Designing a minibinder against a Myroides DUF4292 domain-containing protein

The target was a DUF4292 domain-containing protein from Myroides.

Target sequence: MIRVLVISLCVLFTYSCKTVQLADLPKQGFLPTEQVVENSYFAKIGEEHIFRANITLFKNELSGLIVIKRIDDQQHRVVLTSDFGNTLFDFSIYSDKYAVNYAMSDINKKFILSILARDFQLFTATRLPVMKKRSLGDEIVYLGKYNKLKNVVVWDNPLARVSRLVYGTPKKAKAVYNYTESEDGKAILSIEHYNFPMRIKLIPLVEE

Starting binder: ETPRERADRLFRELRAAARAGDNENYMYYLIMELPRLVEDGYVTPEQRRYYDRAMRRFERWAERELLE

Modelled complex:
């Protein structure tokens, strides 16, 4: 056990950055392509999507109802409301920017809001330009760019819909975004981050 | 526990997490617990300087490794 003067060494041990490879993705076999992958889950303007949200941030859990709506060609609105009816956060989401309309004080931190905004930018992205592709079983895996500069990996099933996004590259993955379709055409959404202790699960409300 | 006592405890826990390489708890104390106590003035000048240095380092790391 290293005994160190805390004052002089705290800066050195704030965290470790781990490089995460997608172990199930072959490193070669991608071919050039010039296409846009459509991500239809939140594509219809004016349609509201309501989920039961469970957000784990560190060891704390937040729960409530989240509403995601495409407002126009450029914008989605994402609002989380607690079980007591108060707003926890409210974002206006664009592909290259976002606005925080409200955030409760507990999450009103620059980097937490930035991570949440990026998460919803990727979940709601309707068109994903891709430059390389390969087949993997029944799916096609694409390498692309989100917002011109940010790398994404996309799993698309030609007979269904996009099932997964990864923010980053196959060799340096940062977060995973899953869409798990249910029988009624709705999807369970999940977000996992590799180097930040935040997880999100969204379960669509079931109508009677 | 008073706010002053809580600040003293949280700085001890922050330093202990750093020594142990406990990155999750280190981040929790630094970014979730300490900011309000620092803003409200319940920390010593030495604690404030420590906090400011640690927060600047964390912010640079987060920009590079989480947000790009």
């Amino acid at each position: 056990m290293i005994r160190v003067l805390v004052i002089s060494l705290c800066v050195l041990f704030t965290y470790s950055c781990k490089t995460v490879q997608l172990a199930d993705l072959p490193k070669q076999g991608f071919l050039p392509t010039e296409q846009v992958v459509e991500n239809s889950y939140f594509a219809k303007i004016g349609e509201e999507h309501i989920f039961r949200a469970n957000i784990t941030l560190f060891k704390n859990e937040l729960s409530g109802l989240i509403v995601i709506k495409r407002i126009d060609d450029q914008q989605h609105r994402v609002v989380l409301t607690s079980d007591f009816g108060n707003t926890l956060f409210d974002f206006s989401i664009y592909s290259d920017k976002y606005a925080v309309n409200y955030a409760m004080s507990d999450i009103n931190k620059k980097f937490i809001l930035s991570i949440l905004a990026r998460d919803f930018q990727l979940f709601t992205a309707t068109r994903l330009p891709v430059m390389k592709k390969r087949s993997l079983g029944d799916e096609i895996v694409y390498l692309g760019k989100y917002n011109k500069l940010k790398n994404v990996v996309v799993w698309d099933n030609p007979l269904a819909r996009v099932s997964r996004l990864v923010y980053g590259t196959p060799k340096k993955a940062k977060a995973v975004y899953n869409y798990t379709e249910s029988e009624d055409g709705k999807a369970i959404l999940s977000i996992e981050h590799y180097n930040f202790p935040m997880r999100i699960k969204l379960i669509p409300l079931v109508e009677e | 526990e008073t706010p002053r006592e809580r600040a003293d405890r949280l700085f001890r826990e922050l330093r202990a997490a750093a020594r142990a390489g406990d990155n999750e708890n280190y981040m929790y104390y630094l970014i979730m617990e300490l900011p309000r106590l620092v803003e409200d003035g319940y920390v010593t000048p030495e604690q404030r300087r420590y906090y400011d240095r640690a927060m600047r380092r964390f912010e640079r790391w987060a920009e590079r490794e989480l947000l790009e």

Every structure and outcome here was computed, so the verdicts reflect predicted interfaces and not measured affinities.

1. The first mutant changed the binder's arginine 15 to methionine, alanine 18 to glutamate and arginine 19 to isoleucine. In silico it was on a par with the reference, the best design so far, so the starting binder kept that role. None of these first-helix positions had held a steady contact, and afterwards only Glu18 grazed the target, at Val11.

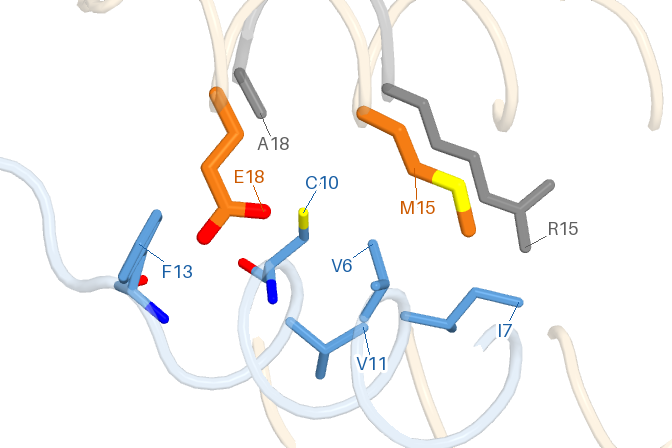
Alanine 18 to glutamate and arginine 15 to methionine near the target's Ile7, Cys10 and Val11, with old side chains in gray, new ones in orange and target residues in blue. Only one of the repeated predictions is pictured each time, with dashes for its possible hydrogen bonds; the text follows the consensus of the predictions, so the two can differ.

2. Next came leucine 10 to tyrosine and alanine 54 to serine. This mutant outperformed the reference in silico and replaced it. Neither position, one in the binder's first helix and one in its third, touched the target steadily before or after, so the contacts did not explain the gain.

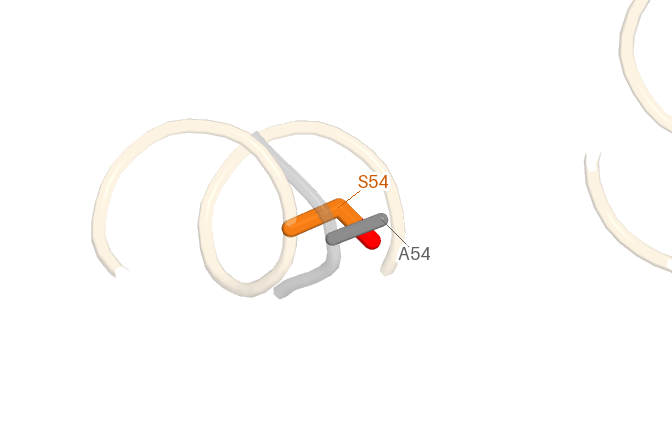
Alanine 54 to serine, with no target residue near enough to draw.

3. Changing methionine 27 to tryptophan and glutamate 68 to lysine gave a mutant that underperformed in silico by a wide margin. Met27, in the second helix, had nestled against the target's Phe13, Phe58, Phe196 and Pro197. Tryptophan lost Phe13, and the binder's Met32 lost the target's Ile112. A flexible chain may have fitted this aromatic cluster better than a rigid double ring, although Lys68, which gained a backbone hydrogen bond to the target's Tyr167, could also have been responsible.

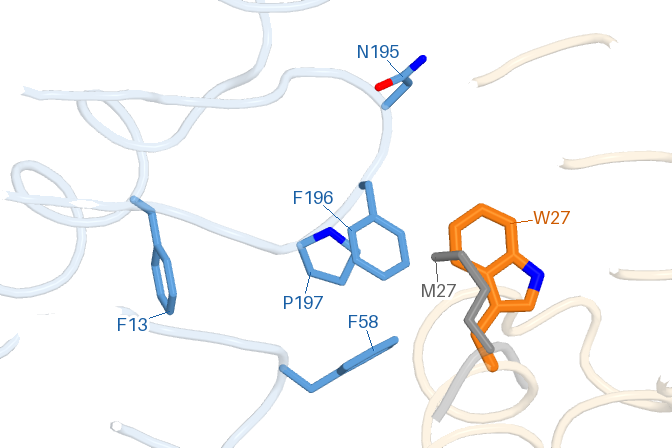
Methionine 27 to tryptophan among the target's Phe13, Phe58, Phe196 and Pro197.

4. With tyrosine 28 to valine and glutamate 65 to glutamine, the binder heavily underperformed the reference in silico. Val28 still met the target's Phe58, as the tyrosine had. In the third helix, however, Glu65 had formed a salt bridge with the target's Lys172, and neutral glutamine only brushed Cys17 and Lys174. Losing that charge pair was a plausible cost, but the second helix suffered too, as Glu24 and Met32 let go of the target's Phe58 and Ile112, respectively.

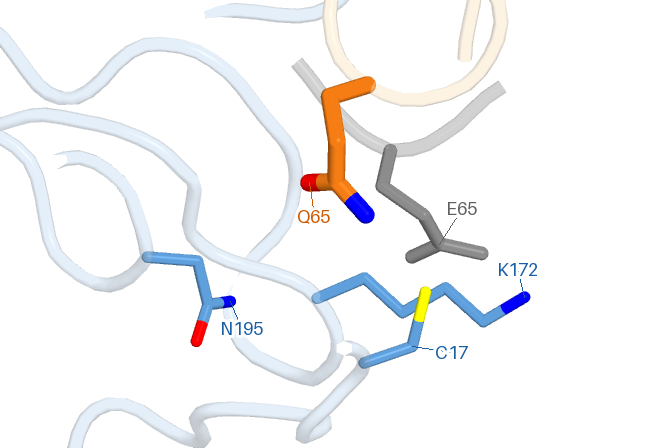
Glutamate 65 to glutamine near the target's Cys17, Lys172 and Asn195.

5. The substitutions here were methionine 32 to phenylalanine and leucine 67 to tryptophan. Together they underperformed in silico. Phe32 kept the target's Phe58 and Ile112 and added Asp106. In the binder's tail, Trp67 kept leucine's contacts with the target's Ser114 and Ile115 and reached Phe111 and Arg118, but gave up a backbone hydrogen bond to Lys150. The binder's Glu24 also left the target's Phe58. Both larger side chains touched more of the target, so the contacts gave no clear reason for the decline.

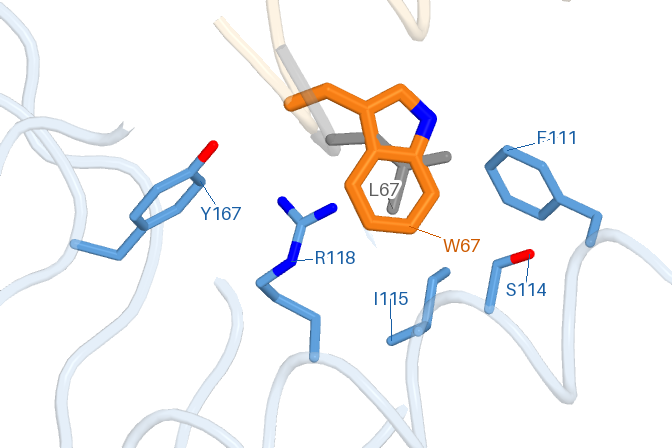
Leucine 67 to tryptophan beside the target's Phe111, Ser114, Ile115 and Arg118.

6. This mutant carried glutamate 24 to asparagine and alanine 62 to leucine, and it underperformed in silico. Glu24 had rested on the target's Phe58 and Pro197, whereas the shorter asparagine reached only Pro197. Leu62 lay against the target's Phe111, as alanine had, and the binder's Met55 joined it there. Shorter reach at position 24 or crowding at position 62 may have been the cost.

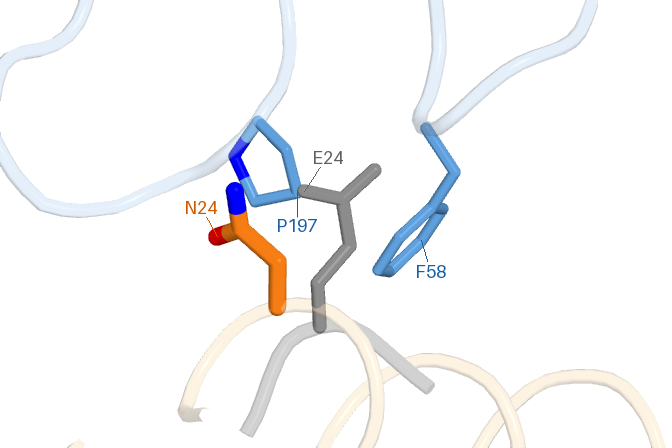
Glutamate 24 to asparagine next to the target's Phe58 and Pro197.

7. Glutamate 65 to glycine was paired with leucine 66 to valine, at the end of the third helix. In silico, the pair underperformed the reference. Val66 retained leucine's contacts with the target's Asn195 and Phe196 and added Ile115. Gly65 made a backbone hydrogen bond to the target's Asn195 but could not pair with Lys172. The missing salt bridge was again a suspect, as was the tendency of glycine to loosen a helix.

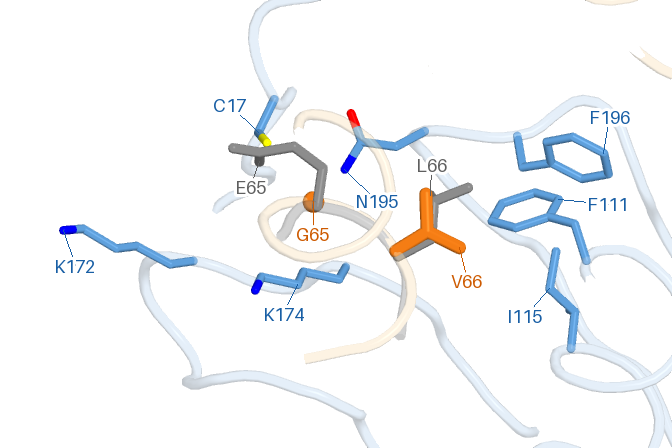
Leucine 66 to valine and glutamate 65 to glycine near the target's Ile115, Lys172, Asn195 and Phe196.

8. The next mutant combined arginine 57 to lysine, glutamate 65 to arginine and leucine 67 to glutamate. It underperformed severely in silico. Position 57 had no steady contact either way. Arg65 exchanged the salt bridge to the target's Lys172 for hydrogen bonds with Lys174 and Tyr194, while Glu67 lost leucine's hold on Ser114 and Ile115. The binder shifted on the target, and its Ile31 left the target's Phe196. A positive charge near lysines and a negative one at a partly hydrophobic patch were both probably poor matches.

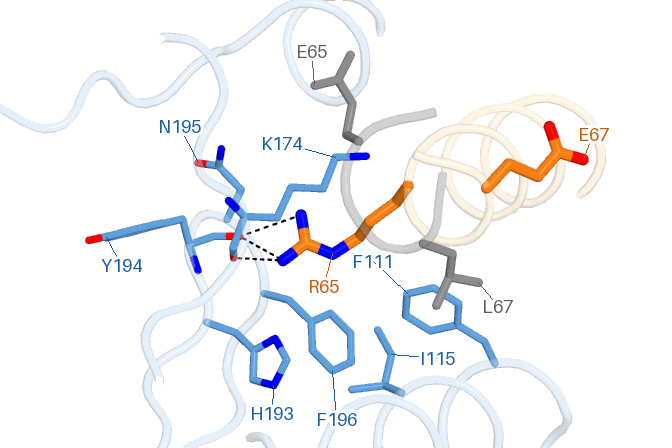
Glutamate 65 to arginine and leucine 67 to glutamate near the target's Ile115, Lys174 and Tyr194.

9. Asparagine 25 to tryptophan, methionine 27 to alanine and leucine 67 to methionine followed. The result strongly underperformed in silico. Trp25 made a new contact with the target's Lys59, but Ala27 kept only Phe58, giving up Phe13, Phe196 and Pro197. Met67 lost the target's Ile115 and Tyr167, and the salt bridge from the binder's Glu65 disappeared. Alanine was probably too small for the aromatic cluster, though its effect was not isolated.

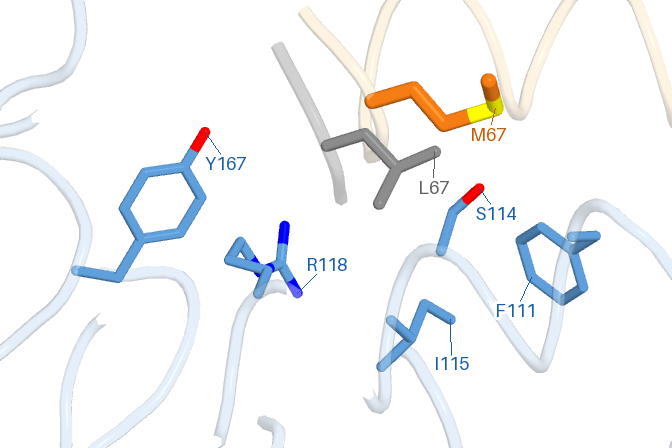
Leucine 67 to methionine beside the target's Ser114, Ile115 and Tyr167.

10. After changing leucine 66 to phenylalanine and leucine 67 to valine, we had a mutant that greatly underperformed in silico. Phe66 kept the target's Asn195 and Phe196 and picked up Ile115. Val67 had no steady contact, losing both leucine's packing and its backbone hydrogen bonds to the target's Lys150 and Tyr167. Valine may have been too short to anchor the tail, or the neighboring ring may have displaced it.

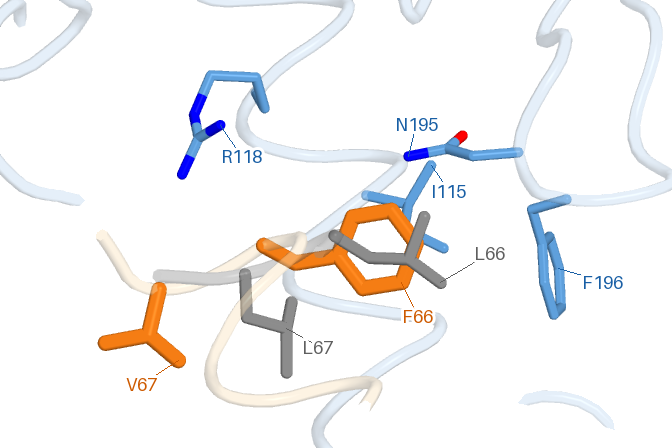
Leucine 66 to phenylalanine and leucine 67 to valine near the target's Ile115, Asn195 and Phe196, with the old binder overlaid on the new pose.

11. This mutant had tyrosine 28 to isoleucine, proline 35 to glutamine and arginine 64 to glutamate. In silico it underperformed drastically. In the reference, Tyr28 lay on the target's Phe58, Arg64 skimmed Lys172 and Lys174, and Pro35 had no steady partner. The mutant could not be placed reliably, leaving no new contacts to interpret. As in mutant 4, a branched side chain had replaced the ring at position 28, a hint that Phe58 preferred an aromatic partner.

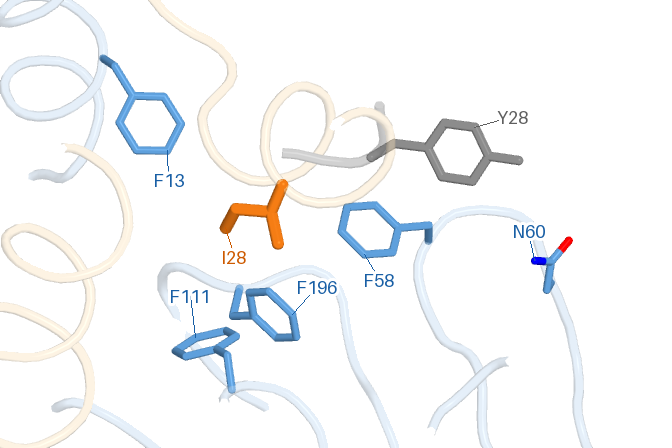
Tyrosine 28 to isoleucine near the target's Phe58, with the mutant overlaid on the reference pose.

12. Leucine 66 to isoleucine, leucine 67 to tryptophan and glutamate 68 to glutamine were tried together. They outperformed the reference in silico, and all were carried forward. Ile66 kept the target's Phe196, traded Asn195 for Phe111 and made a backbone hydrogen bond to Arg118. Trp67 extended leucine's reach to the target's Phe111 and Arg118. Where glutamate had only hovered, Gln68 leaned on the target's Lys150 and hydrogen-bonded to Lys174 through its own backbone. The same tryptophan had appeared in mutant 5, so its value may have depended on its neighbors or been masked there by Phe32.

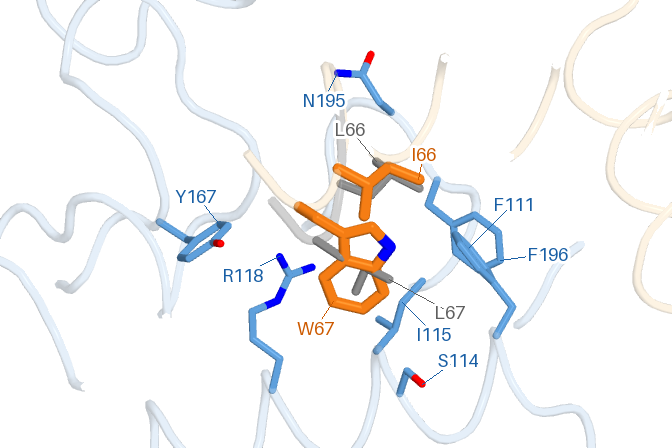
Leucine 67 to tryptophan and leucine 66 to isoleucine beside the target's Phe111, Ile115, Arg118 and Phe196.

13. Then came tryptophan 61 to valine and tryptophan 67 to phenylalanine. Against the new reference, this mutant underperformed in silico. Trp61, in the third helix, had bridged the target's Phe13 and Asn195, while valine met only Tyr15. Phe67 preserved most of the tail's packing but lost the target's Arg118. The binder's Asn23 and Tyr26 also came away from the target's Leu12. One or both sites probably benefited from tryptophan's broad face.

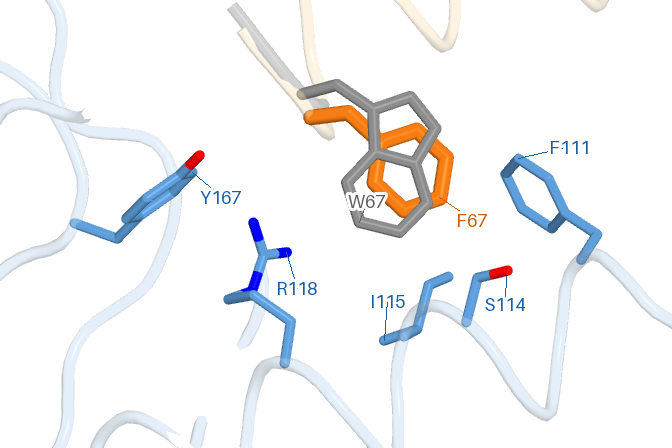
Tryptophan 67 to phenylalanine beside the target's Phe111, Ile115 and Arg118.

14. Tyrosine 26 to phenylalanine and arginine 64 to lysine left performance in silico essentially unchanged, and the reference stayed. Phe26 kept the target's Leu12 and Phe13 and added Leu9, suggesting that the ring mattered more than the hydroxyl. Position 64 bonded to the target's Lys174 through its own backbone, which lysine supplied as well as arginine.

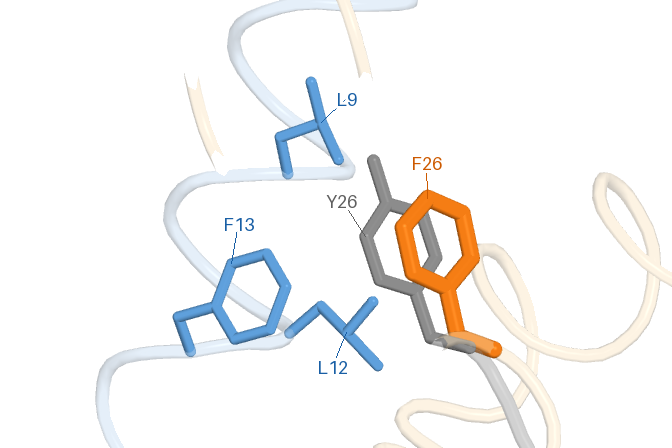
Tyrosine 26 to phenylalanine against the target's Leu9, Leu12 and Phe13.

15. The next substitutions were asparagine 23 to leucine and arginine 53 to tyrosine. In silico the mutant outperformed the reference and took its place. Asn23 had touched only the target's Leu12, whereas leucine also covered Phe13 and Ser16. Arg53 had lacked a steady partner, but tyrosine settled on the target's Val6 and Leu9. The binder's Tyr50 gained the target's Leu5, and Ile31 traded Phe58 for Ile112. Both substitutions put less polar side chains against the target's hydrophobic N-terminal helix, a likely source of their joint gain.

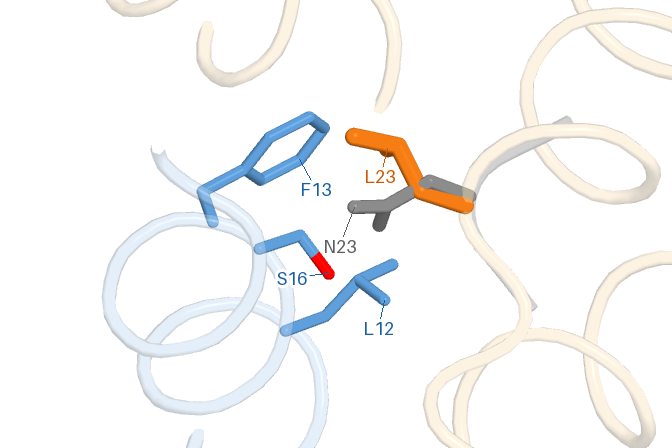
Asparagine 23 to leucine against the target's Leu12, Phe13 and Ser16.

16. Tyrosine 26 to phenylalanine was combined with isoleucine 31 to valine, and the mutant underperformed in silico. Phe26 matched tyrosine's contacts. Ile31 had spanned the target's Phe111, Ile112 and Phe196, but valine, one carbon smaller, retained only Phe111. The binder's Gln68 also lost the target's Lys150. Since Phe26 had been tolerated in mutant 14, valine was the likelier cause.

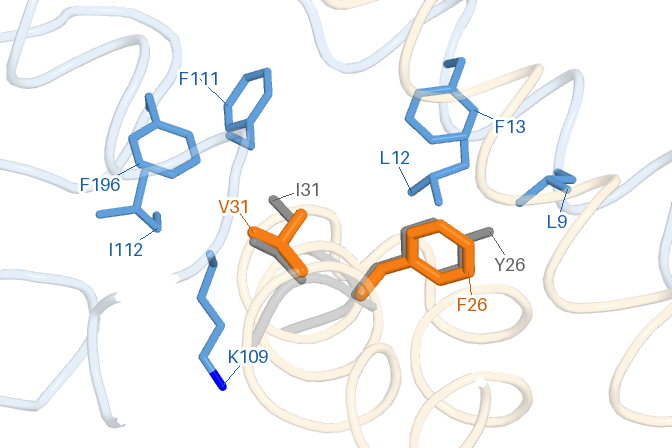
Isoleucine 31 to valine and tyrosine 26 to phenylalanine near the target's Leu12, Phe13, Phe111, Ile112 and Phe196.

The best design overall was mutant 15, which far outperformed the starting binder in silico and had a confidently predicted interface. It carried Tyr10 and Ser54 from mutant 2, Ile66, Trp67 and Gln68 from mutant 12, and its own Leu23 and Tyr53.

Final binder: ETPRERADRYFRELRAAARAGDLENYMYYLIMELPRLVEDGYVTPEQRRYYDYSMRRFERWAEREIWQ

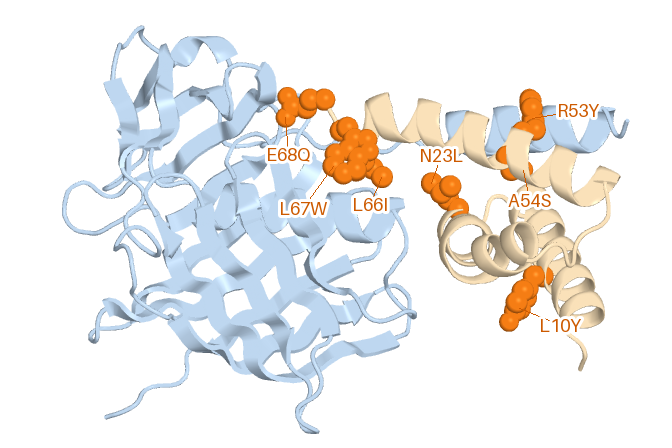
The final complex, with the target in pale blue, the binder in pale orange and side chains that differ from the start as orange spheres.

So what did this target want? Because substitutions came in groups, preferences at single positions remained inferences. The predictions favored hydrophobic cover for the target's N-terminal helix, from Leu5 to Phe13, supplied by the binder's Leu23, aromatic rings at 26, 50 and 53, and Trp61. Around the target's Phe58, Phe111, Ile112 and Phe196, they favored flexible methionines at binder positions 27 and 32, a ring at 28 and a full-sized isoleucine at 31. At the binder's C-terminal end, they favored an acidic residue at 65 facing the target's Lys172, followed by Ile66 and Trp67 against the target's Phe111 and its neighbors, and polar Gln68 near Lys150.

The predictions disfavored designs that removed or reversed the charge at binder position 65, shrank side chains 24, 27, 28, 31 or 61, put bulky rings at 27 or 32, or placed a short or acidic side chain at 67.